The target was an archaeal protein containing a DUF424 domain. Its binding site spanned several strands, nearby loops and helical residues, mixing aromatic and aliphatic side chains with charged ones.

Target sequence: MIAKIHEIDYRTILAVCDKEHLGKEFEEGEIFFKVSERFYKGKEVTKKELEELLQQADSINLFGNKCVEVALNQKLISEKNIILIKGIKHAQIYRV

Starting antibody Fv: VH: EVQLVESGGGLVKPGGSLKLSCAASGFTFSKFNMSWVRQTPEKRLELVAHITDDGSIKYYPDTVKGRFTISRDNAKNTLYLQMSSLKSEDTAMYYCTRHLLFLDAFEYWGQGTTLTVSS VL: DIVMTQSHKFMSTSVGDRVSITCKASQDIDFFLAWYQQRPGQSPKLLIYSADDRYTGVPDRFTGSGSGTDFTFTISSVQAEDLAVYYCQQYYSRTATFGGGTKLEIK

All structures and binding outcomes described here were computed by a structure prediction model, not measured. Binder residues are marked HC (heavy chain) or LC (light chain), and numbering runs sequentially along each chain. Each candidate was made from, and compared with, the best design so far, called the parent.

## Candidate 1: LC Arg94

Mutating LC arginine 94 to tyrosine gave a poorer predicted binder. In CDR-L3, the arginine had lain against target Arg11 and Tyr94 and hydrogen bonded to target Ser59. Those contacts may have outweighed the repulsion between the two arginines, though the tyrosine could not be placed reliably.

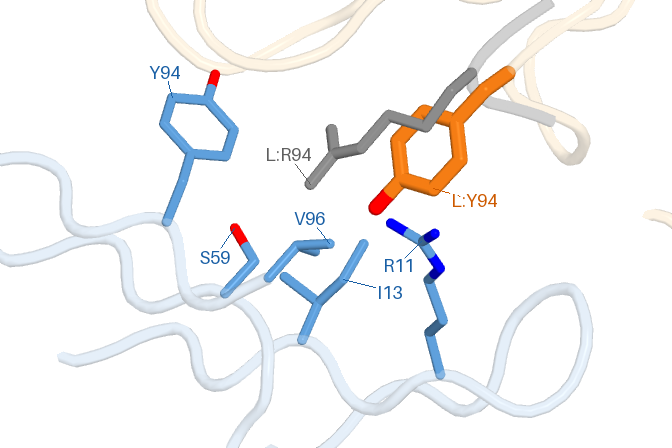
LC arginine 94 (gray) to tyrosine (orange), with target Arg11, Ser59 and Tyr94 in blue. In every panel, a dashed line is a polar contact in that particular model; a bond that most other predictions lack is treated as absent in the text.

## Candidate 2: LC Phe32

With LC phenylalanine 32 to methionine, predicted binding was about the same, and the parent stayed. The CDR-L1 ring had touched target Ile8 and Phe39, whereas methionine reached only Ile8. HC Asp53 also lost its hydrogen bond to target Gln92. A flexible hydrophobic side chain seemed an adequate substitute for the ring.

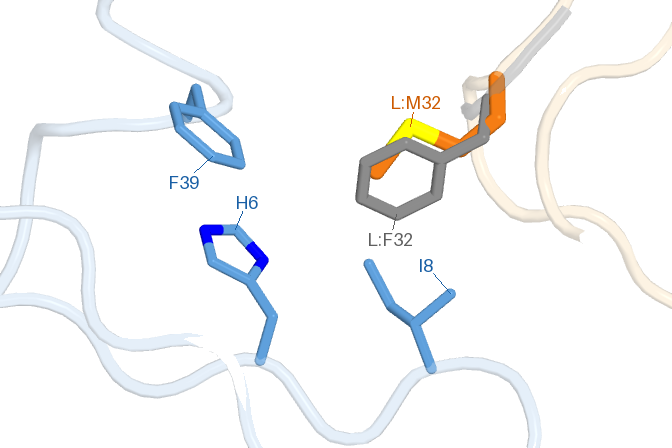
LC phenylalanine 32 to methionine, beside target His6, Ile8 and Phe39.

## Candidate 3: LC Thr56

Changing LC threonine 56 to isoleucine made little difference to predicted binding and was not kept. This CDR-L2 position still rested on target Phe32 and now reached target Glu27, but the extra contact brought no evident benefit.

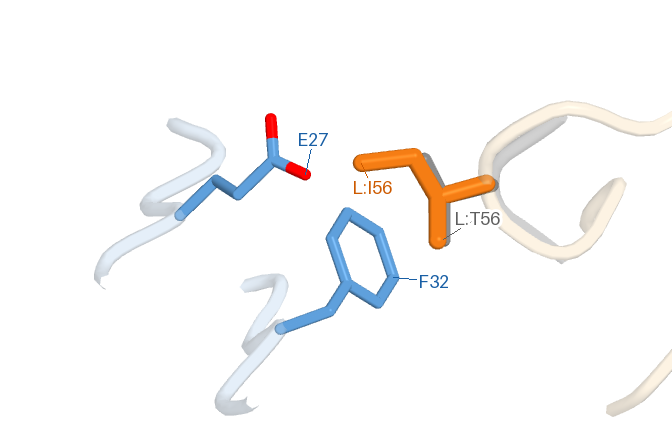
LC threonine 56 to isoleucine, with target Glu27 and Phe32.

## Candidate 4: LC Phe31

LC phenylalanine 31 to alanine produced a poorer predicted binder. The CDR-L1 ring had covered target His6, Arg38 and Phe39. The new arrangement was uncertain, but a methyl group probably could not replace so broad a surface.

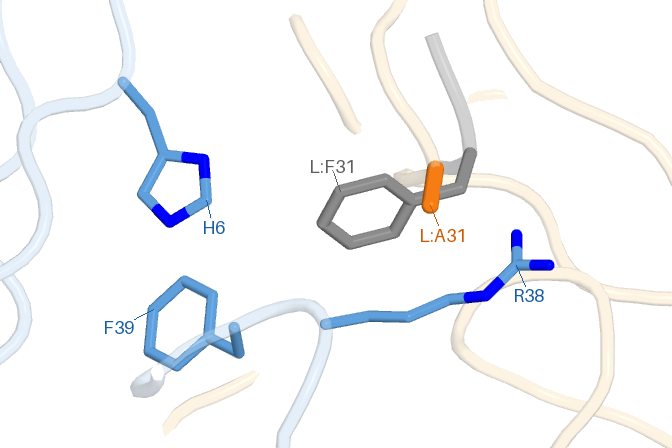
LC phenylalanine 31 to alanine, near target His6, Arg38 and Phe39.

## Candidate 5: LC Phe32

The candidate carrying LC phenylalanine 32 to serine was a far poorer predicted binder, with no dependable geometry. Since methionine had been tolerated, the likely problem was the loss of hydrophobic bulk against target Ile8, more than the loss of aromaticity.

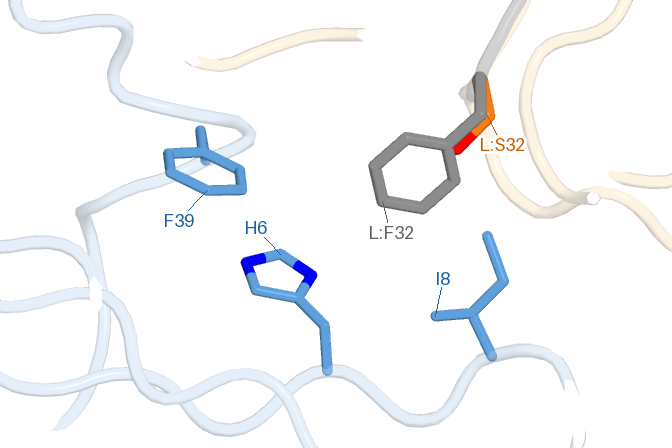
LC phenylalanine 32 to serine, with target His6, Ile8 and Phe39.

## Candidate 6: HC Ile57

Mutating HC isoleucine 57 to leucine gave a far better predicted binder, which became the parent. In CDR-H2, isoleucine had touched only target Val96, while leucine also reached target Tyr94. Moving the branch one carbon outward probably improved the fit. In CDR-H3, HC Phe102 also shifted, leaving target Phe33, His90 and Ala91 for Ile13, Phe39 and Ser59, so the benefit may not have been purely local.

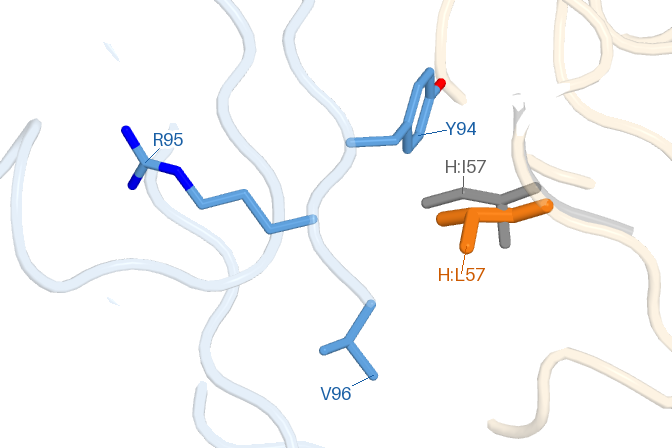
HC isoleucine 57 to leucine, beside target Tyr94, Arg95 and Val96.

## Candidate 7: LC Asp53

A far poorer predicted binder resulted from LC aspartate 53 to glutamate. Both acids formed a salt bridge from CDR-L2 to target Lys34, so the local contacts did not explain the drop. Farther away, HC Phe102 lost its recently acquired contacts with target Ile13, Phe39 and Ser59.

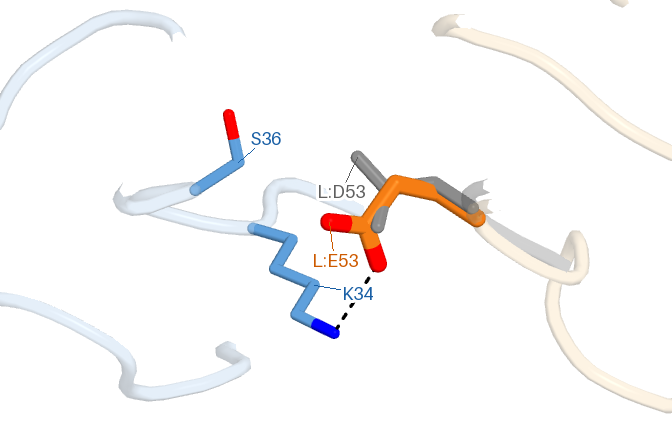
LC aspartate 53 to glutamate, with target Lys34 and Ser36.

## Candidate 8: HC Asn33 and LC Asp53

Pairing HC asparagine 33 to serine with LC aspartate 53 to glutamate made a much poorer predicted binder. In CDR-H1, serine preserved the hydrogen bond to target Tyr94 but not the packing, while glutamate still paired with target Lys34. Glutamate alone had already been costly, leaving the effect of serine unclear.

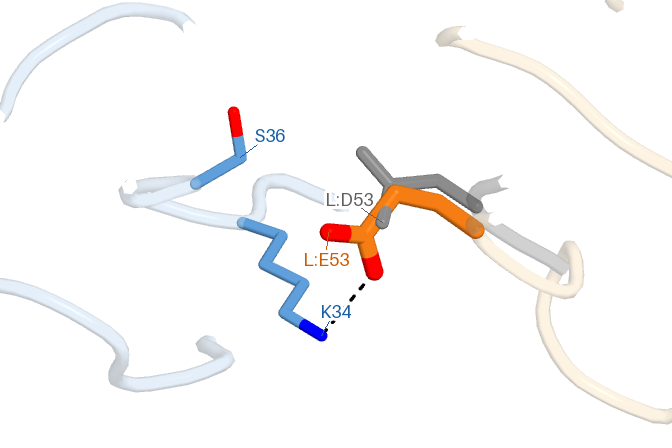
LC aspartate 53 to glutamate in the double mutant, near target Lys34 and Ser36.

## Candidate 9: LC Phe32 and LC Tyr92

Together, LC phenylalanine 32 to asparagine and LC tyrosine 92 to lysine yielded a far poorer predicted binder. Both rings had pressed against target Ile8, and the CDR-L3 tyrosine had hydrogen bonded to the backbone of target Asp9. Neither replacement was modelled with confidence. Polar side chains plausibly suited this hydrophobic patch badly, though their effects could not be separated.

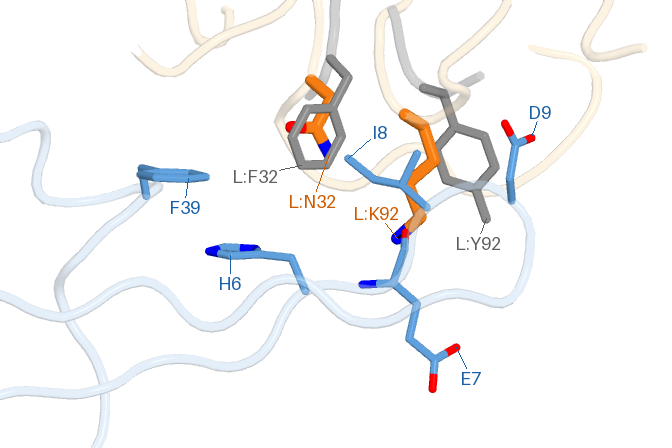
LC phenylalanine 32 to asparagine and LC tyrosine 92 to lysine, around target Ile8, Asp9 and Phe39.

## Candidate 10: LC Asp52

LC aspartate 52 to tyrosine made the design a poorer predicted binder. A salt bridge from CDR-L2 to target Arg38 gave way to simple packing, suggesting that the arginine was better served by an opposite charge than by a ring.

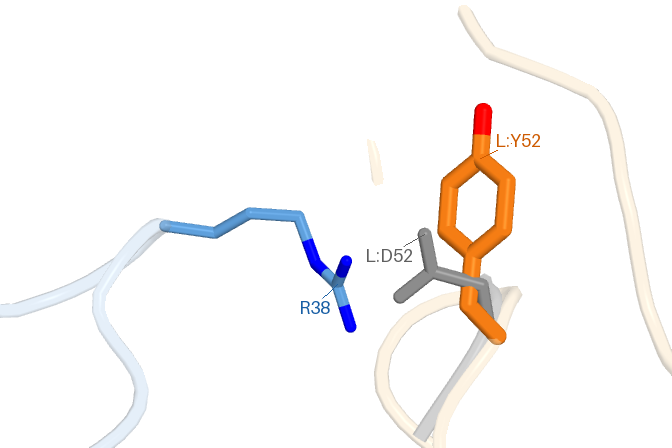
LC aspartate 52 to tyrosine, beside target Arg38.

## Candidate 11: HC Tyr108 and LC Tyr55

Combining HC tyrosine 108 to lysine with LC tyrosine 55 to arginine gave a far poorer predicted binder. HC position 108, in CDR-H3, only grazed target Glu30 with either residue. The CDR-L2 tyrosine had leaned on target Phe32, which arginine hardly reached. Losing that aromatic pairing may have mattered, but neither mutation was tried alone.

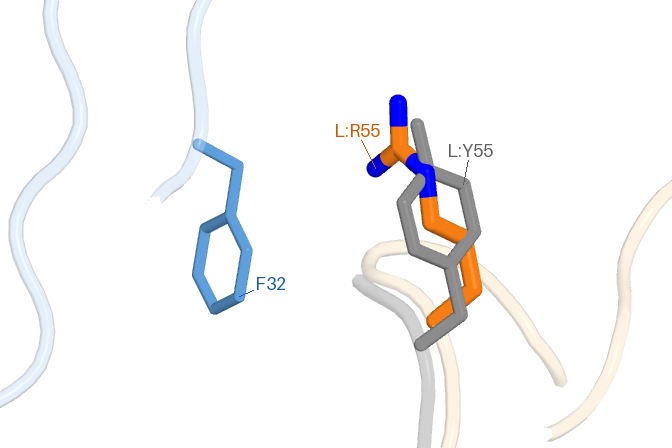
LC tyrosine 55 to arginine, next to target Phe32.

## Candidate 12: HC Arg98

With HC arginine 98 to lysine, the candidate was a much poorer predicted binder. The CDR-H3 arginine had formed a salt bridge with target Glu30, and the placement of lysine was uncertain. Charge alone seemed insufficient, perhaps because arginine reaches farther and offers more hydrogen bond donors.

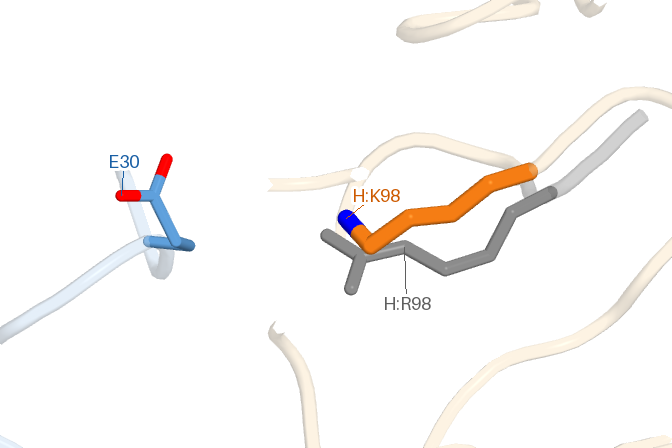
HC arginine 98 to lysine, with target Glu30.

## Candidate 13: HC Asp53

HC aspartate 53 to asparagine led to a far poorer predicted binder. The CDR-H2 carboxylate had hydrogen bonded to target Gln92, whereas the amide, generally a weaker acceptor, held no stable contact. HC Phe102 also left target Ile13, Phe39 and Ser59, and either change may have contributed.

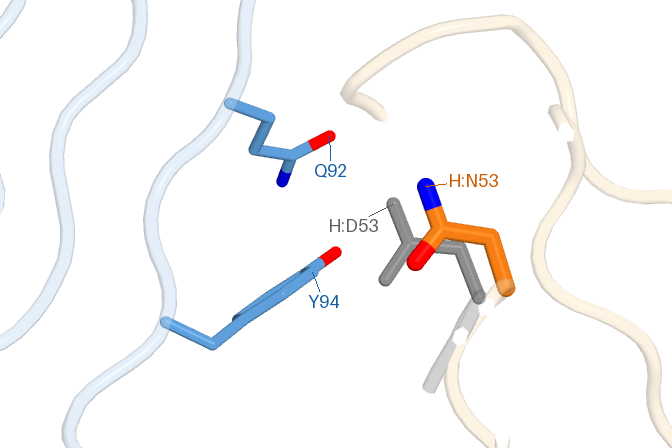
HC aspartate 53 to asparagine, near target Gln92 and Tyr94.

## Candidate 14: HC Phe102

HC phenylalanine 102 to proline produced a better predicted binder and was carried forward with HC Leu57. Phenylalanine had contacted a broad target patch including Ile13, Ser59 and Tyr94, and its backbone had hydrogen bonded to target Gln92. Proline kept target Phe39 and Asn61 and added Phe33 and Tyr40.

Elsewhere, HC Phe32 met target Ile31, HC Leu101 met target Ile83, and HC Tyr108 bonded to the backbone of target Glu30, although HC Asp53 lost its bond to Gln92. Proline packs well against aromatic rings and restricts the backbone, so it may have settled CDR-H3 into a more suitable shape.

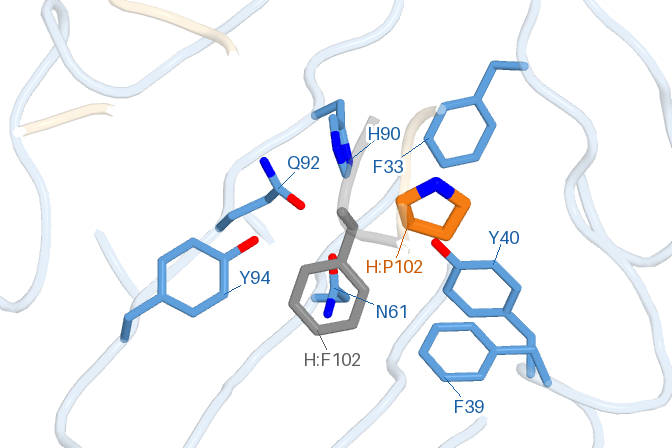
HC phenylalanine 102 to proline, among target Phe33, Phe39, Tyr40, Asn61 and Gln92.

## Candidate 15: LC Ser50 and LC Arg94

The pair LC serine 50 to arginine and LC arginine 94 to alanine made a far poorer predicted binder. The new CDR-L2 arginine retained a backbone hydrogen bond to target Arg38 and added bonds to target Ser36 and the Lys34 backbone. Alanine gave up contacts with target Arg11 and Val96 and merely brushed Asp9. HC Leu101 and HC Tyr108 also lost their new contacts. The added hydrogen bonds apparently did not offset the combined losses.

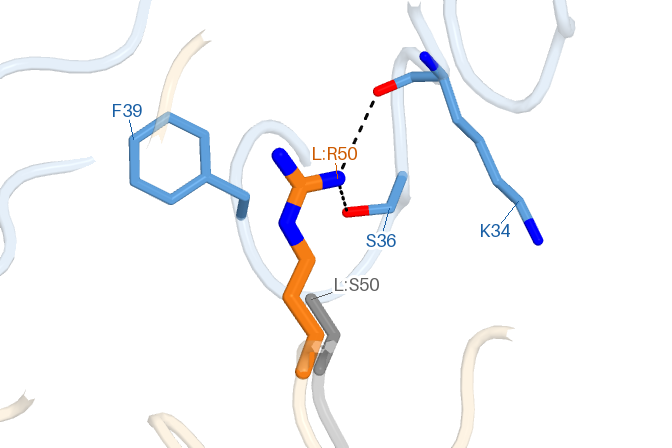
LC serine 50 to arginine, with target Lys34, Ser36 and Phe39.

## Candidate 16: HC Arg98

Mutating HC arginine 98 to alanine gave a much poorer predicted binder. The salt bridge to target Glu30 vanished, as did packing by HC Phe27, HC Phe32 and HC Leu101 on target Glu30, Ile31 and Ile83, respectively. Taken with the lysine result, this suggested that arginine anchored the surrounding interface.

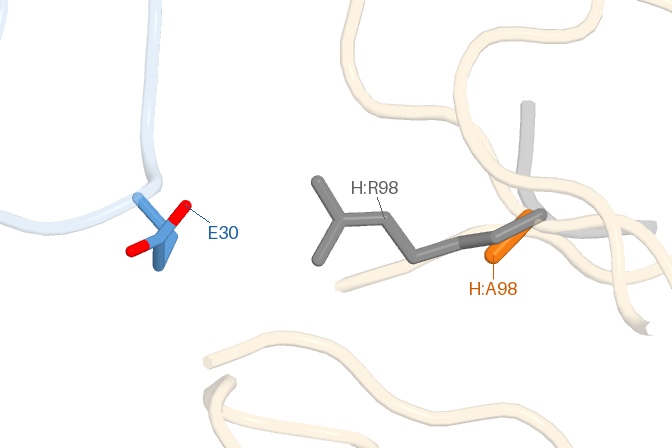
HC arginine 98 to alanine, beside target Glu30.

## Candidate 17: HC Asn33 and LC Phe32

With HC asparagine 33 to lysine and LC phenylalanine 32 to leucine, the candidate was a better predicted binder and became the parent. Lysine lay against target Tyr94 without the former hydrogen bond. Leucine, like methionine earlier, held target Ile8 but released Phe39. Nearby, HC Lys31 traded a bond to the backbone of target Lys80 for packing on Ile82. These contacts did not clearly explain the gain, and neither mutation could be credited alone.

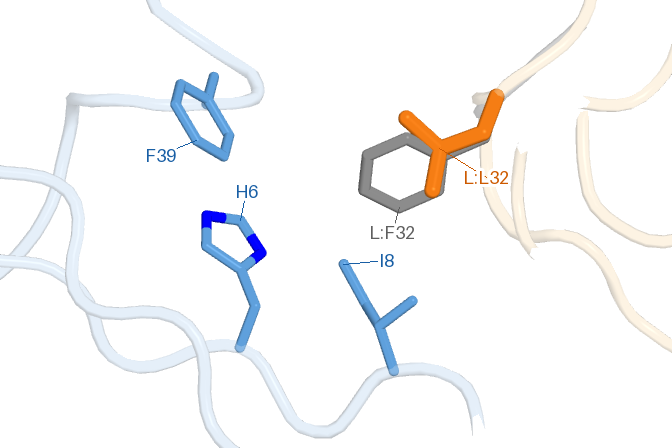
LC phenylalanine 32 to leucine, near target His6, Ile8 and Phe39.

## Candidate 18: HC Pro102

HC proline 102 to leucine yielded a far poorer predicted binder. Leucine kept target Phe33 but exchanged Phe39 and Tyr40 for Asn61, His90 and Gln92. HC Leu101, HC Leu103 and HC Tyr108 lost their respective contacts with target Ile83, Phe39 and Glu30, supporting the inference that proline organized the loop.

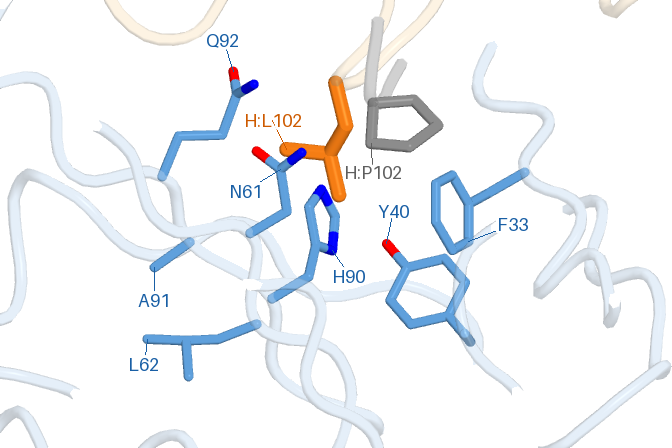
HC proline 102 to leucine, among target Phe33, Tyr40, Asn61, His90 and Gln92.

## What the predictions favored

Candidate 17 was the best design and a far better predicted binder than the start, with a confidently modelled interface. It carried HC Lys33, HC Leu57, HC Pro102 and LC Leu32.

Final sequence: VH: EVQLVESGGGLVKPGGSLKLSCAASGFTFSKFKMSWVRQTPEKRLELVAHITDDGSLKYYPDTVKGRFTISRDNAKNTLYLQMSSLKSEDTAMYYCTRHLLPLDAFEYWGQGTTLTVSS VL: DIVMTQSHKFMSTSVGDRVSITCKASQDIDFLLAWYQQRPGQSPKLLIYSADDRYTGVPDRFTGSGSGTDFTFTISSVQAEDLAVYYCQQYYSRTATFGGGTKLEIK

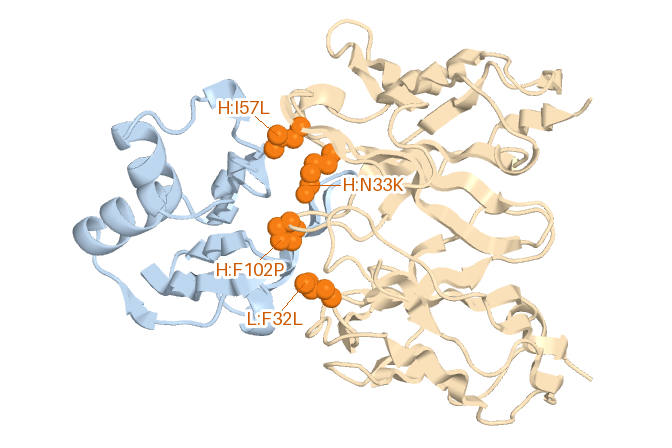
The final complex, with the target pale blue, the binder pale orange and side chains that differ from the start as orange spheres.

The predictions favored well-fitted hydrophobic side chains: leucine at HC 57 against target Tyr94 and Val96, and proline at HC 102 against target Phe33, Phe39 and Tyr40. They preferred phenylalanine to alanine at LC 31, and a sizeable nonpolar residue at LC 32 beside target Ile8. Lysine at HC 33 and the tyrosines at LC 55 and LC 92 were supported only by paired mutations.

Among charged residues, the predictions favored arginine at HC 98 for target Glu30, and aspartates at LC 52 and LC 53 for target Arg38 and Lys34. HC Asp53 and LC Arg94 were also better left alone when tested. The predictions disfavored small or polar replacements on the hydrophobic patches, the removal of salt bridges, and even swaps that preserved charge but changed shape at HC 98 and LC 53.